# Side-chain swaps in a nanobody designed against a DUF930 protein

The target is a DUF930 domain-containing protein from Stappiaceae, and the sequence used may represent a single domain of it. The site lies mainly on β-strands, where aromatic and aliphatic side chains mix with a few polar ones, and extends to neighbouring loops and a helix. The binder is a 119-residue nanobody (VHH).

Target sequence: MRSNVDGVGHSRLQFCALEAMEQVGTYTQELRPDRLVPYALKTTVQNGLELYAPAGAVRSQGNWYELAYRCLLNEAGDRVMDFQFVLGPPVPENLWDDHGLAAVH

Starting nanobody: QVKLQESGGGLVQPGESLTLSCAVSVRDFNRYDMGWYRQAPGKQREMVASIMVFGSTKYLDSVKGRFTVSRDNTKNTVKLQMNSLKPEDTAIYYCNAENIFTLSGEHYWGQGTQVTVSS

Here is the predicted structure of the unmutated complex.
């Protein structure tokens, strides 16, 4: 069975994750983001056109960092209209496996 | 260590205004949700206003429209503008900081500043 129940939601998650990595990489010269897990420590929340990731994680150079972000999309779900984030501390390595946080691709 | 220092309390007459300020001694201030709480003698501490890292605010119903919370991440300060003060606003007002990253589990309180509205 081909279910598309989260098809629009999946696209919005992908656009917001790409925006988050770009924003973090622009914000600091010390990180080169290459992967993001929006729901690493808590699930994401969607309210209308807004996606809130209270407990995501972003990878840079083999280390994972906590990341909280808020992403507002247009109605079509293909353009980020507003974006805010807070970069947190490293995620302890002993938590990586349980949360799907791979050190390499 | 995070240190919070409130200021701006005092004695005022009903209908007057006060501005409370909280100076927060921390390097990563942008990681903290901030709040103002108050406690009158013999009562439980209650949330008055909060301002999240992304700028959303919440207010106690009885102060809505009279009080305004704001933050300045460049100065590591939080302010509470209190207008149209009433005797029932008399309390010690506390600044609170809560780290948004739950693995850290950090909550911090100031020593408080007294606000007295004469009846």
């Amino acid at each position: 069975m081909r279910s598309n129940v989260d098809g629009v939601g999946h696209s919005r998650l992908q656009f917001c994750a790409l925006e988050a990595m770009e924003q973090v990489g622009t914000y600091t010269q010390e990180l080169r983001p290459d992967r993001l897990v929006p729901y690493a420590l808590k699930t994401t929340v969607q309210n209308g056109l807004e996606l809130y990731a209270p407990a995501g994680a972003v990878r840079s150079q083999g280390n994972w960092y906590e990341l909280a972000y808020r992403c507002l999309l247009n109605e079509a779900g293909d353009r980020v209209m507003d974006f805010q984030f807070v970069l947190g501390p490293p995620v302890p390595e002993n938590l990586w496996d349980d949360h799907g946080l791979a050190a390499v691709h | 260590q995070v240190k919070l220092q409130e200021s701006g309390g005092g004695l005022v007459q009903p209908g007057e205004s006060l501005t409370l300020s909280c100076a927060v001694s921390v390097r990563d201030f942008n990681r903290y949700d901030m709040g103002w709480y108050r406690q009158a003698p013999g009562k439980q501490r209650e949330m008055v206003a909060s301002i999240m890292v992304f700028g959303s605010t919440k207010y106690l119903d009885s102060v809505k429209g009279r009080f305004t919370v704001s933050r300045d991440n460049t100065k590591n300060t939080v302010k509470l503008q209190m207008n149209s003060l009433k005797p029932e606003d008399t309390a010690i007002y506390y600044c609170n900081a809560e780290n948004i990253f739950t693995l850290s589990g950090e909550h911090y309180w100031g020593q408080g500043t007294q606000v007295t509205v004469s009846s």

All structures and binding changes described here come from computation, and none has been measured. Residues are numbered sequentially along each chain, not by an antibody scheme.

In the starting model, binder R31 in CDR1 lies against target V86 and G88 and hydrogen-bonds to the L87 backbone. Binder F54 in CDR2 meets target Y52, A68, Y69, R70, Q84, F85 and V86. In CDR3, I100 touches target V86, F101 covers target E66, L67, A68 and V86 through P89, and L103 reaches target L41, E66 and L95.

Each candidate is built from and compared with the parent, meaning the best design up to that point. Swaps always refer to binder residues.

## 1. F101->L/L103->E

This pair of CDR3 swaps is predicted to impair binding severely. The candidate has no reliable pose, so its new contacts are unknown. Leucine gives up the ring that spans the target strands around A68 and G88, while glutamate puts a negative charge where L103 meets target E66 and two leucines. Either could be responsible. The starting design remains the parent.

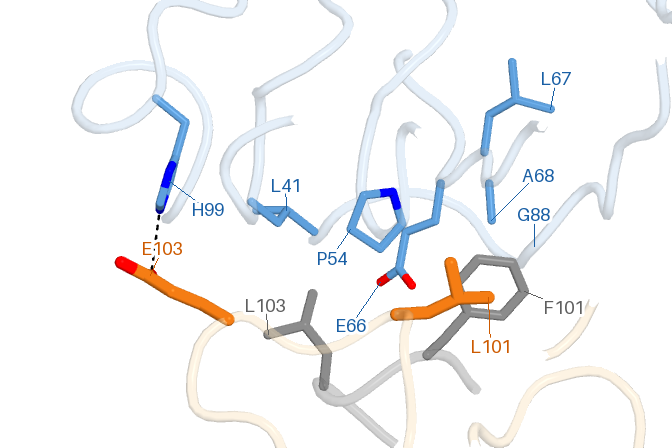
F101->L/L103->E near target L41, E66, L67, A68 and G88, with old side chains in gray, new ones in orange and target residues in blue. Here and below, any dashes link polar atoms that lie close in one sampled model; the discussion ignores those that don't recur across predictions.

## 2. T102->V

The swap T102->V, in CDR3, is predicted to be neutral. Threonine only grazes target K42, whereas the similarly shaped but nonpolar valine rests against it and forms a backbone hydrogen bond to target E66. Meanwhile, binder R31 loses contact with target V86. The gains and the loss may offset each other, and the swap is not kept.

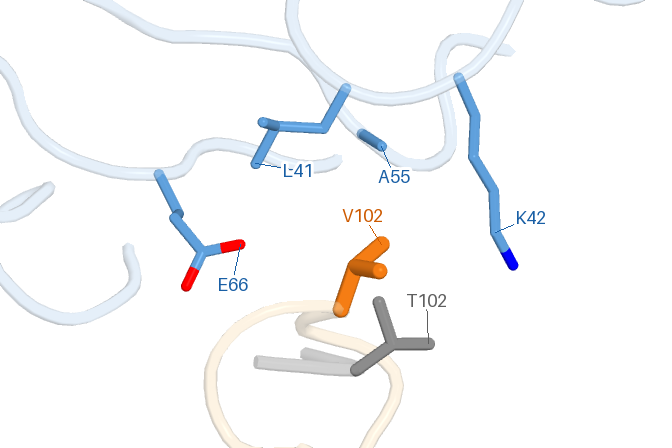
T102->V beside target L41, K42, A55 and E66.

## 3. M52->E

With M52->E in CDR2, the modelled interaction gets stronger. Neither methionine nor glutamate makes a persistent contact with the target, so the contacts do not explain the gain. An indirect effect on loop shape or electrostatics is possible. This candidate becomes the parent, carrying E52 forward.

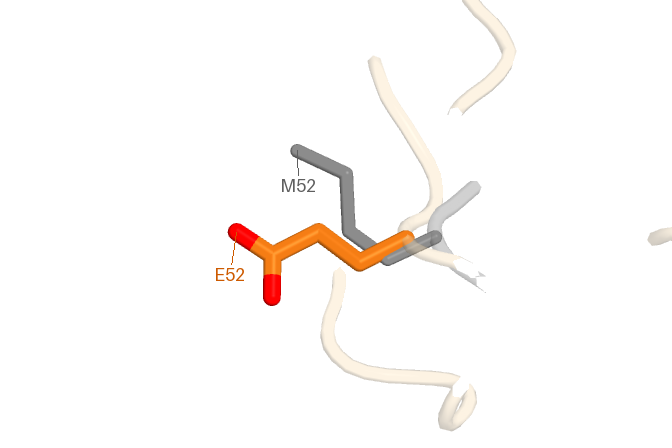
M52->E, with no target residue near enough to be drawn.

## 4. N30->F/L103->D

Combining N30->F in CDR1 with L103->D in CDR3 is predicted to be strongly deleterious. Phenylalanine settles against target V86, which asparagine only brushes. Aspartate, however, keeps none of the leucine's contacts with target L41, E66 and L95, and binder F101 loses its contact with target A68. A short acidic side chain seems a poor match for two leucines and a glutamate, although its effect is not isolated here. Both swaps are discarded.

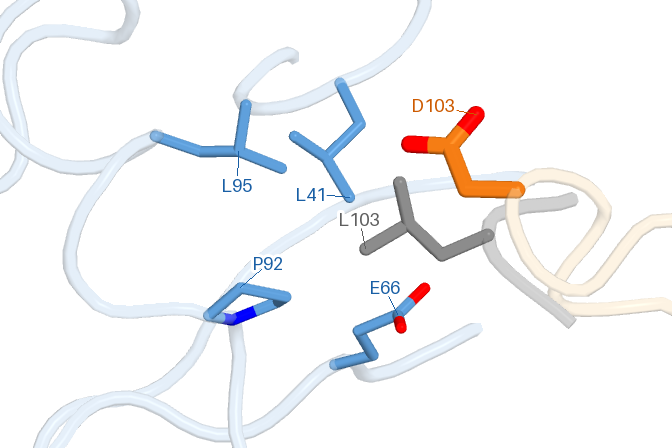
L103->D with target L41, E66, P92 and L95.

## 5. R31->Y/E98->R

The modelled interaction is essentially unchanged by R31->Y in CDR1 together with E98->R in CDR3. Tyrosine preserves the arginine's contacts with target V86 and G88 and its hydrogen bond to the L87 backbone, and also reaches P89. Binder E98 has no lasting target contact, but arginine there brings a positive charge close to target K42. Binder I100 also loses target V86. Added packing may balance these drawbacks, or all the effects may be small. The parent stays.

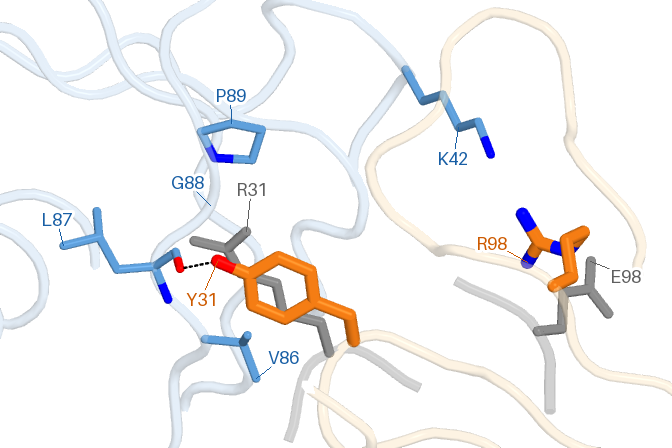
R31->Y/E98->R near target K42, V86, L87, G88 and P89.

## 6. F54->N

The CDR2 swap F54->N makes the modelled interaction much weaker, and the complex can no longer be placed with confidence. In the parent, the phenyl ring lies across target A68 to R70 and Q84 to V86, with Y52 alongside. A small polar amide probably cannot replace that broad nonpolar contact. F54 is retained.

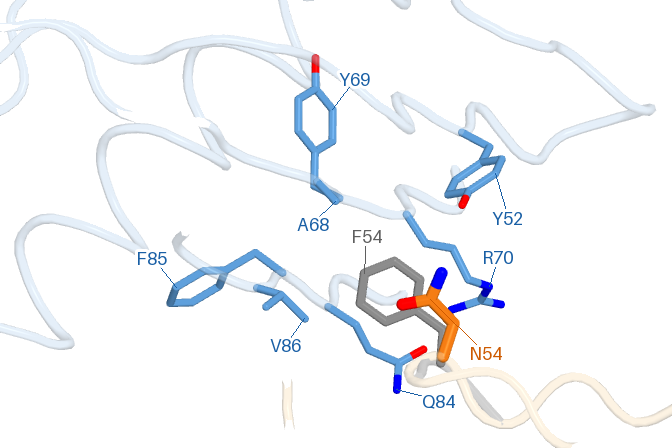
F54->N laid onto the parent's pose, among target Y52, A68, Y69, R70, Q84, F85 and V86.

## 7. N30->P/F54->K

A large loss of binding is predicted for N30->P/F54->K, which also lacks a dependable pose. Proline restricts the CDR1 backbone at a position that only skims target V86. Lysine removes the CDR2 ring and would bring a positive charge near target R70. Given candidate 6, losing the ring could be enough, but the proline's share is unknown. Neither swap is kept.

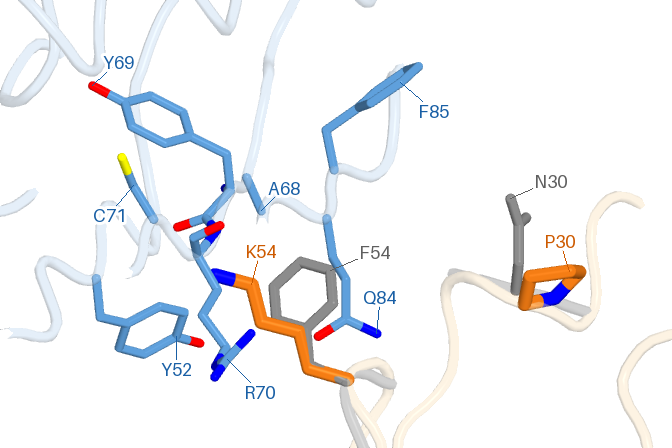
N30->P/F54->K laid onto the parent's pose, with target Y52, A68, Y69, R70, Q84 and F85.

## 8. V53->I/T102->D

Together, V53->I in CDR2 and T102->D in CDR3 are predicted to improve binding. Isoleucine sits against target V86 as valine does, with an extra carbon that may fill the space better. Aspartate gives up the threonine's marginal touch on target K42 and makes no stable contact, though its charge could suit that lysine at a distance.

Elsewhere, binder R31 and I100 lose target V86, and binder L103 loses target E66. The contacts therefore offer no clear explanation, and neither swap can be credited alone. This candidate becomes the parent, with E52, I53 and D102.

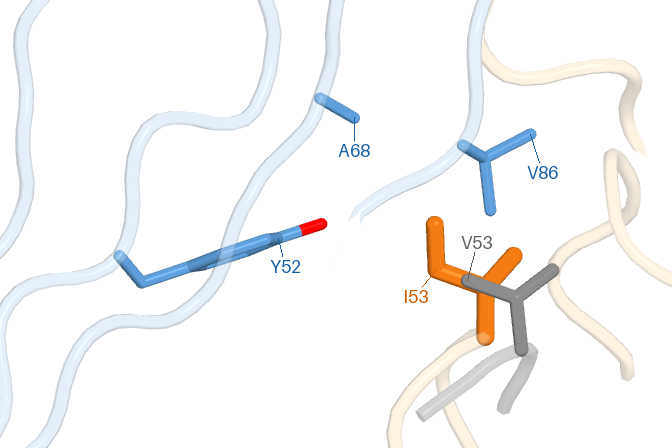
V53->I beside target Y52, A68 and V86.

## 9. R31->Y

On its own, in the new parent, R31->Y is predicted to be neutral. Tyrosine keeps the hydrogen bond to the target L87 backbone and trades a contact with G88 for one with V86. In line with candidate 5, this suggests that the arginine's positive charge is dispensable when another large residue makes the same bond. The parent keeps R31.

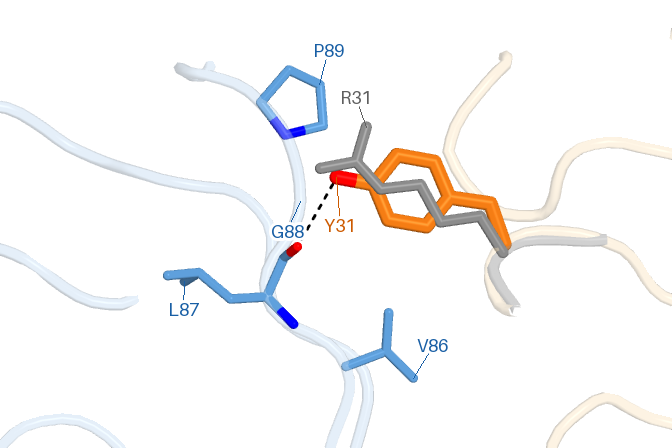
R31->Y with target V86, L87, G88 and P89.

## 10. I100->Q/F101->W

The modelled interaction gets weaker with the CDR3 pair I100->Q/F101->W. Where isoleucine only grazes target A68, glutamine hydrogen-bonds to target K42 through both its side chain and its backbone, and touches target P54. Tryptophan keeps target E66 but leaves the rest of the phenylalanine's patch, moving to target A40, L41, A55, G56 and V91 and bonding to the G56 backbone.

Binder R31 gains a salt bridge with target E66 and contacts with V86 and P89, but loses its bond to L87. The binder appears to shift, perhaps to accommodate the larger ring, and the new contacts seem not to repay those lost. Both swaps are dropped.

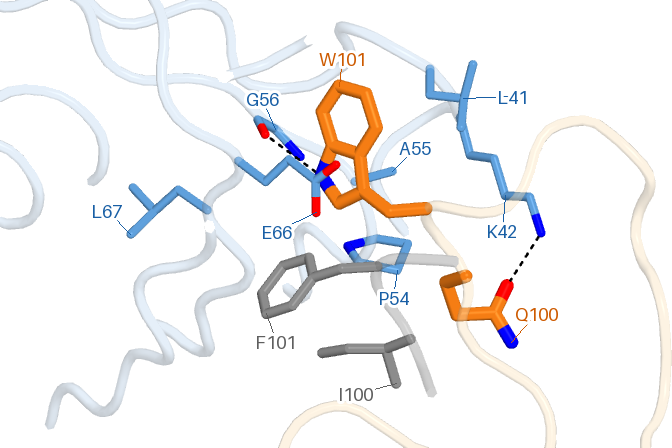
I100->Q/F101->W among target L41, K42, P54, A55, G56, E66 and L67.

## 11. I53->L

The swap I53->L is predicted to impair binding greatly. Leucine still touches target V86, and new contacts appear: binder D33 hydrogen-bonds to target Y52, binder E52 rests against the same tyrosine, and binder E98 forms a salt bridge with target K42. These do not account for the loss. One possibility is that β-branching, shared by valine and isoleucine but absent from leucine, helps position neighbouring binder F54. I53 stays.

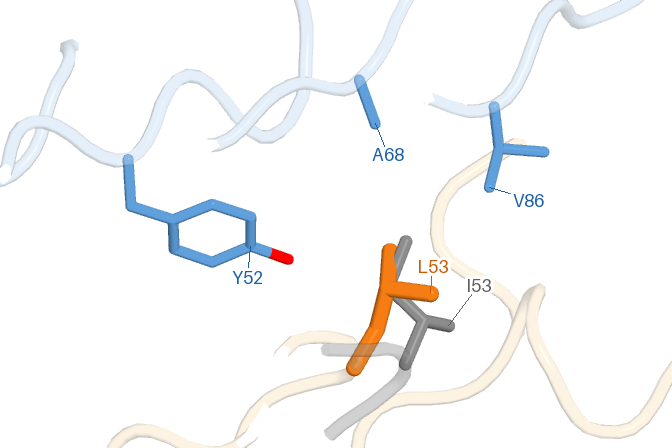
I53->L beside target Y52, A68 and V86.

## 12. F54->V

With F54->V, the modelled interaction becomes far weaker and no credible pose emerges. Valine is nonpolar but short, and probably cannot span the target surface from Y52 to R70 and V86 as the ring does. Hydrophobicity alone thus appears insufficient here, and the parent is unchanged.

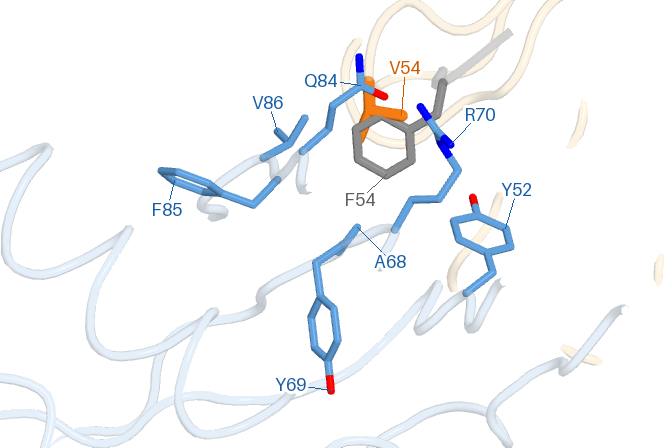
F54->V with target Y52, A68, Y69, R70, Q84, F85 and V86.

## 13. E52->D

Shortening the CDR2 acid by E52->D is predicted to be deleterious. Aspartate lies against target Y52, which the parent's glutamate only brushes. Binder D33 also contacts and hydrogen-bonds to that tyrosine, and binder S56 bonds to target E50, but binder R31 loses its bond to the target L87 backbone. Since the charge is the same, side-chain length seems to matter, possibly through how the binder sits on the strands. E52 is kept.

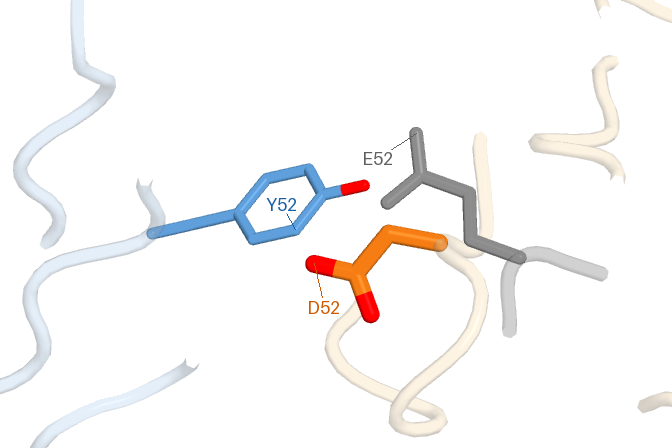
Binder swap E52->D next to target Y52.

## 14. F54->Y

The swap F54->Y is predicted to be strongly deleterious, and leaves the pose uncertain. Tyrosine differs from phenylalanine only by a hydroxyl group. The patch around target A68, R70 and Q84 may lack room for that group, or a partner to compensate for its burial. The parent retains F54.

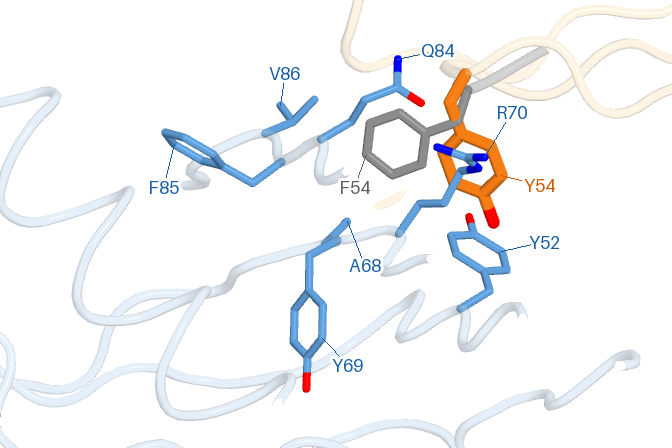
F54->Y laid onto the parent's pose, among target Y52, A68, Y69, R70, Q84, F85 and V86.

## 15. F54->W

The modelled interaction also gets much weaker with F54->W. Tryptophan touches the same target residues as phenylalanine, namely Y52, A68 to R70 and Q84 to V86, so contact identity does not explain the result. Taken with the other swaps here, it suggests a fit specific to the size and shape of a plain phenyl ring. The swap is discarded.

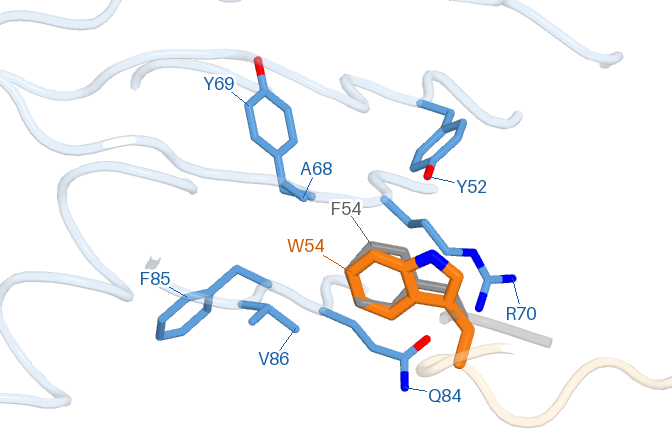
F54->W with target Y52, A68, Y69, R70, Q84, F85 and V86.

## 16. F101->Y/L103->Y

Placing two tyrosines in CDR3, F101->Y/L103->Y, is predicted to impair binding severely. Binder Y101 hydrogen-bonds to the backbone of target A68 and V86 and still lies against E66, G88 and P89, but loses the packing on L67, A68, V86 and L87. Binder L103 by now contacts only target P92, and tyrosine adds L95 and E66, with a hydrogen bond to the latter. Exchanging nonpolar packing for polar bonds at 101 may be costly, though the two effects cannot be separated. Neither swap is carried forward.

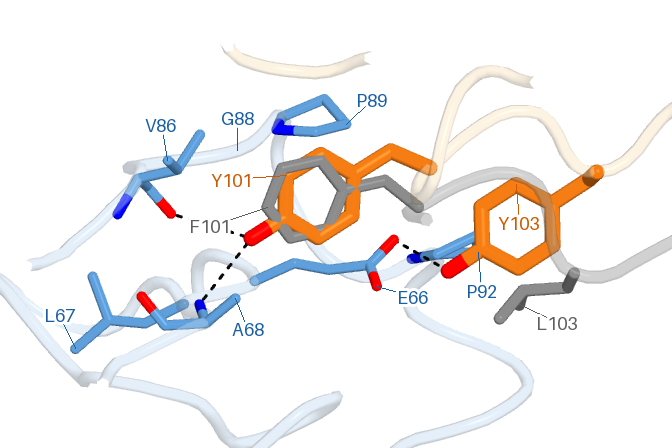
F101->Y/L103->Y with target E66, L67, A68, V86, G88, P89 and P92.

## 17. N30->I

No appreciable change in binding is predicted for N30->I. Isoleucine turns the asparagine's glancing touch on target V86 into a steady contact, as phenylalanine does in candidate 4. This CDR1 position probably lies at the rim of the interface, where extra nonpolar surface adds little. The parent stays.

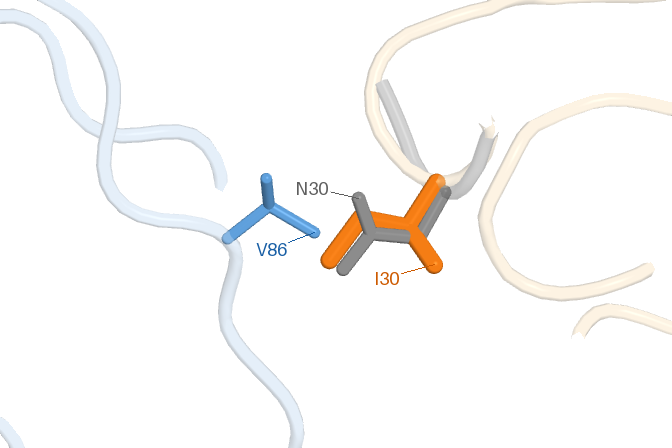
N30->I beside target V86.

## 18. I53->Y

The swap I53->Y makes the modelled interaction far weaker, with no trustworthy pose. A bulky ring replaces the compact side chain that meets target V86, and may crowd the interface or displace binder F54. Like leucine, tyrosine also lacks β-branching. I53 is retained.

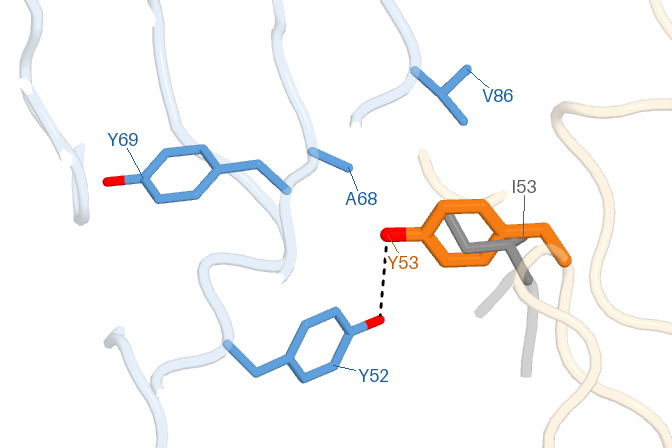
I53->Y with target Y52, A68, Y69 and V86.

## The resulting design

The best design overall is candidate 8, which differs from the start by M52->E/V53->I/T102->D. It is predicted to bind much more strongly than the starting nanobody, with moderate confidence in the modelled interface.

Final nanobody: QVKLQESGGGLVQPGESLTLSCAVSVRDFNRYDMGWYRQAPGKQREMVASIEIFGSTKYLDSVKGRFTVSRDNTKNTVKLQMNSLKPEDTAIYYCNAENIFDLSGEHYWGQGTQVTVSS

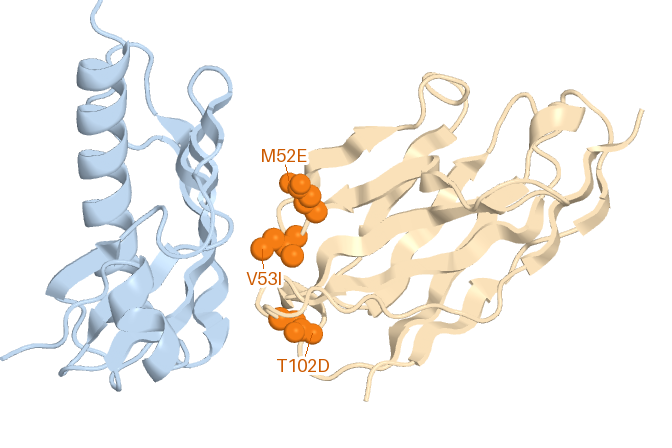
The whole final complex, with the target in pale blue, the binder in pale orange and side chains that differ from the start as orange spheres.

## What the predictions favor

The predictions favor an interface carried by two binder phenylalanines lying across the target's strands, on either side of A68 and V86. The evidence is firmest for F54, where smaller, polar and larger aromatic replacements all bring large predicted losses. F101 also appears worth keeping, as does L103 near target P92, although both are only ever changed in paired swaps.

Around this core, the models prefer a compact β-branched residue at binder position 53, against target V86, and glutamate over methionine or aspartate at 52. Position 31 accepts arginine or tyrosine, each bonding to the target L87 backbone. Positions 30 and 102 look more tolerant, with aspartate at 102 part of a pair predicted to be beneficial.

The predictions argue against replacing F54, against leucine or tyrosine at 53 and, less conclusively, against altering the ring at 101 or placing an acid at 103. Extra hydrogen bonds and salt bridges are a poor guide on this target, since several candidates gain them while their modelled interaction gets weaker.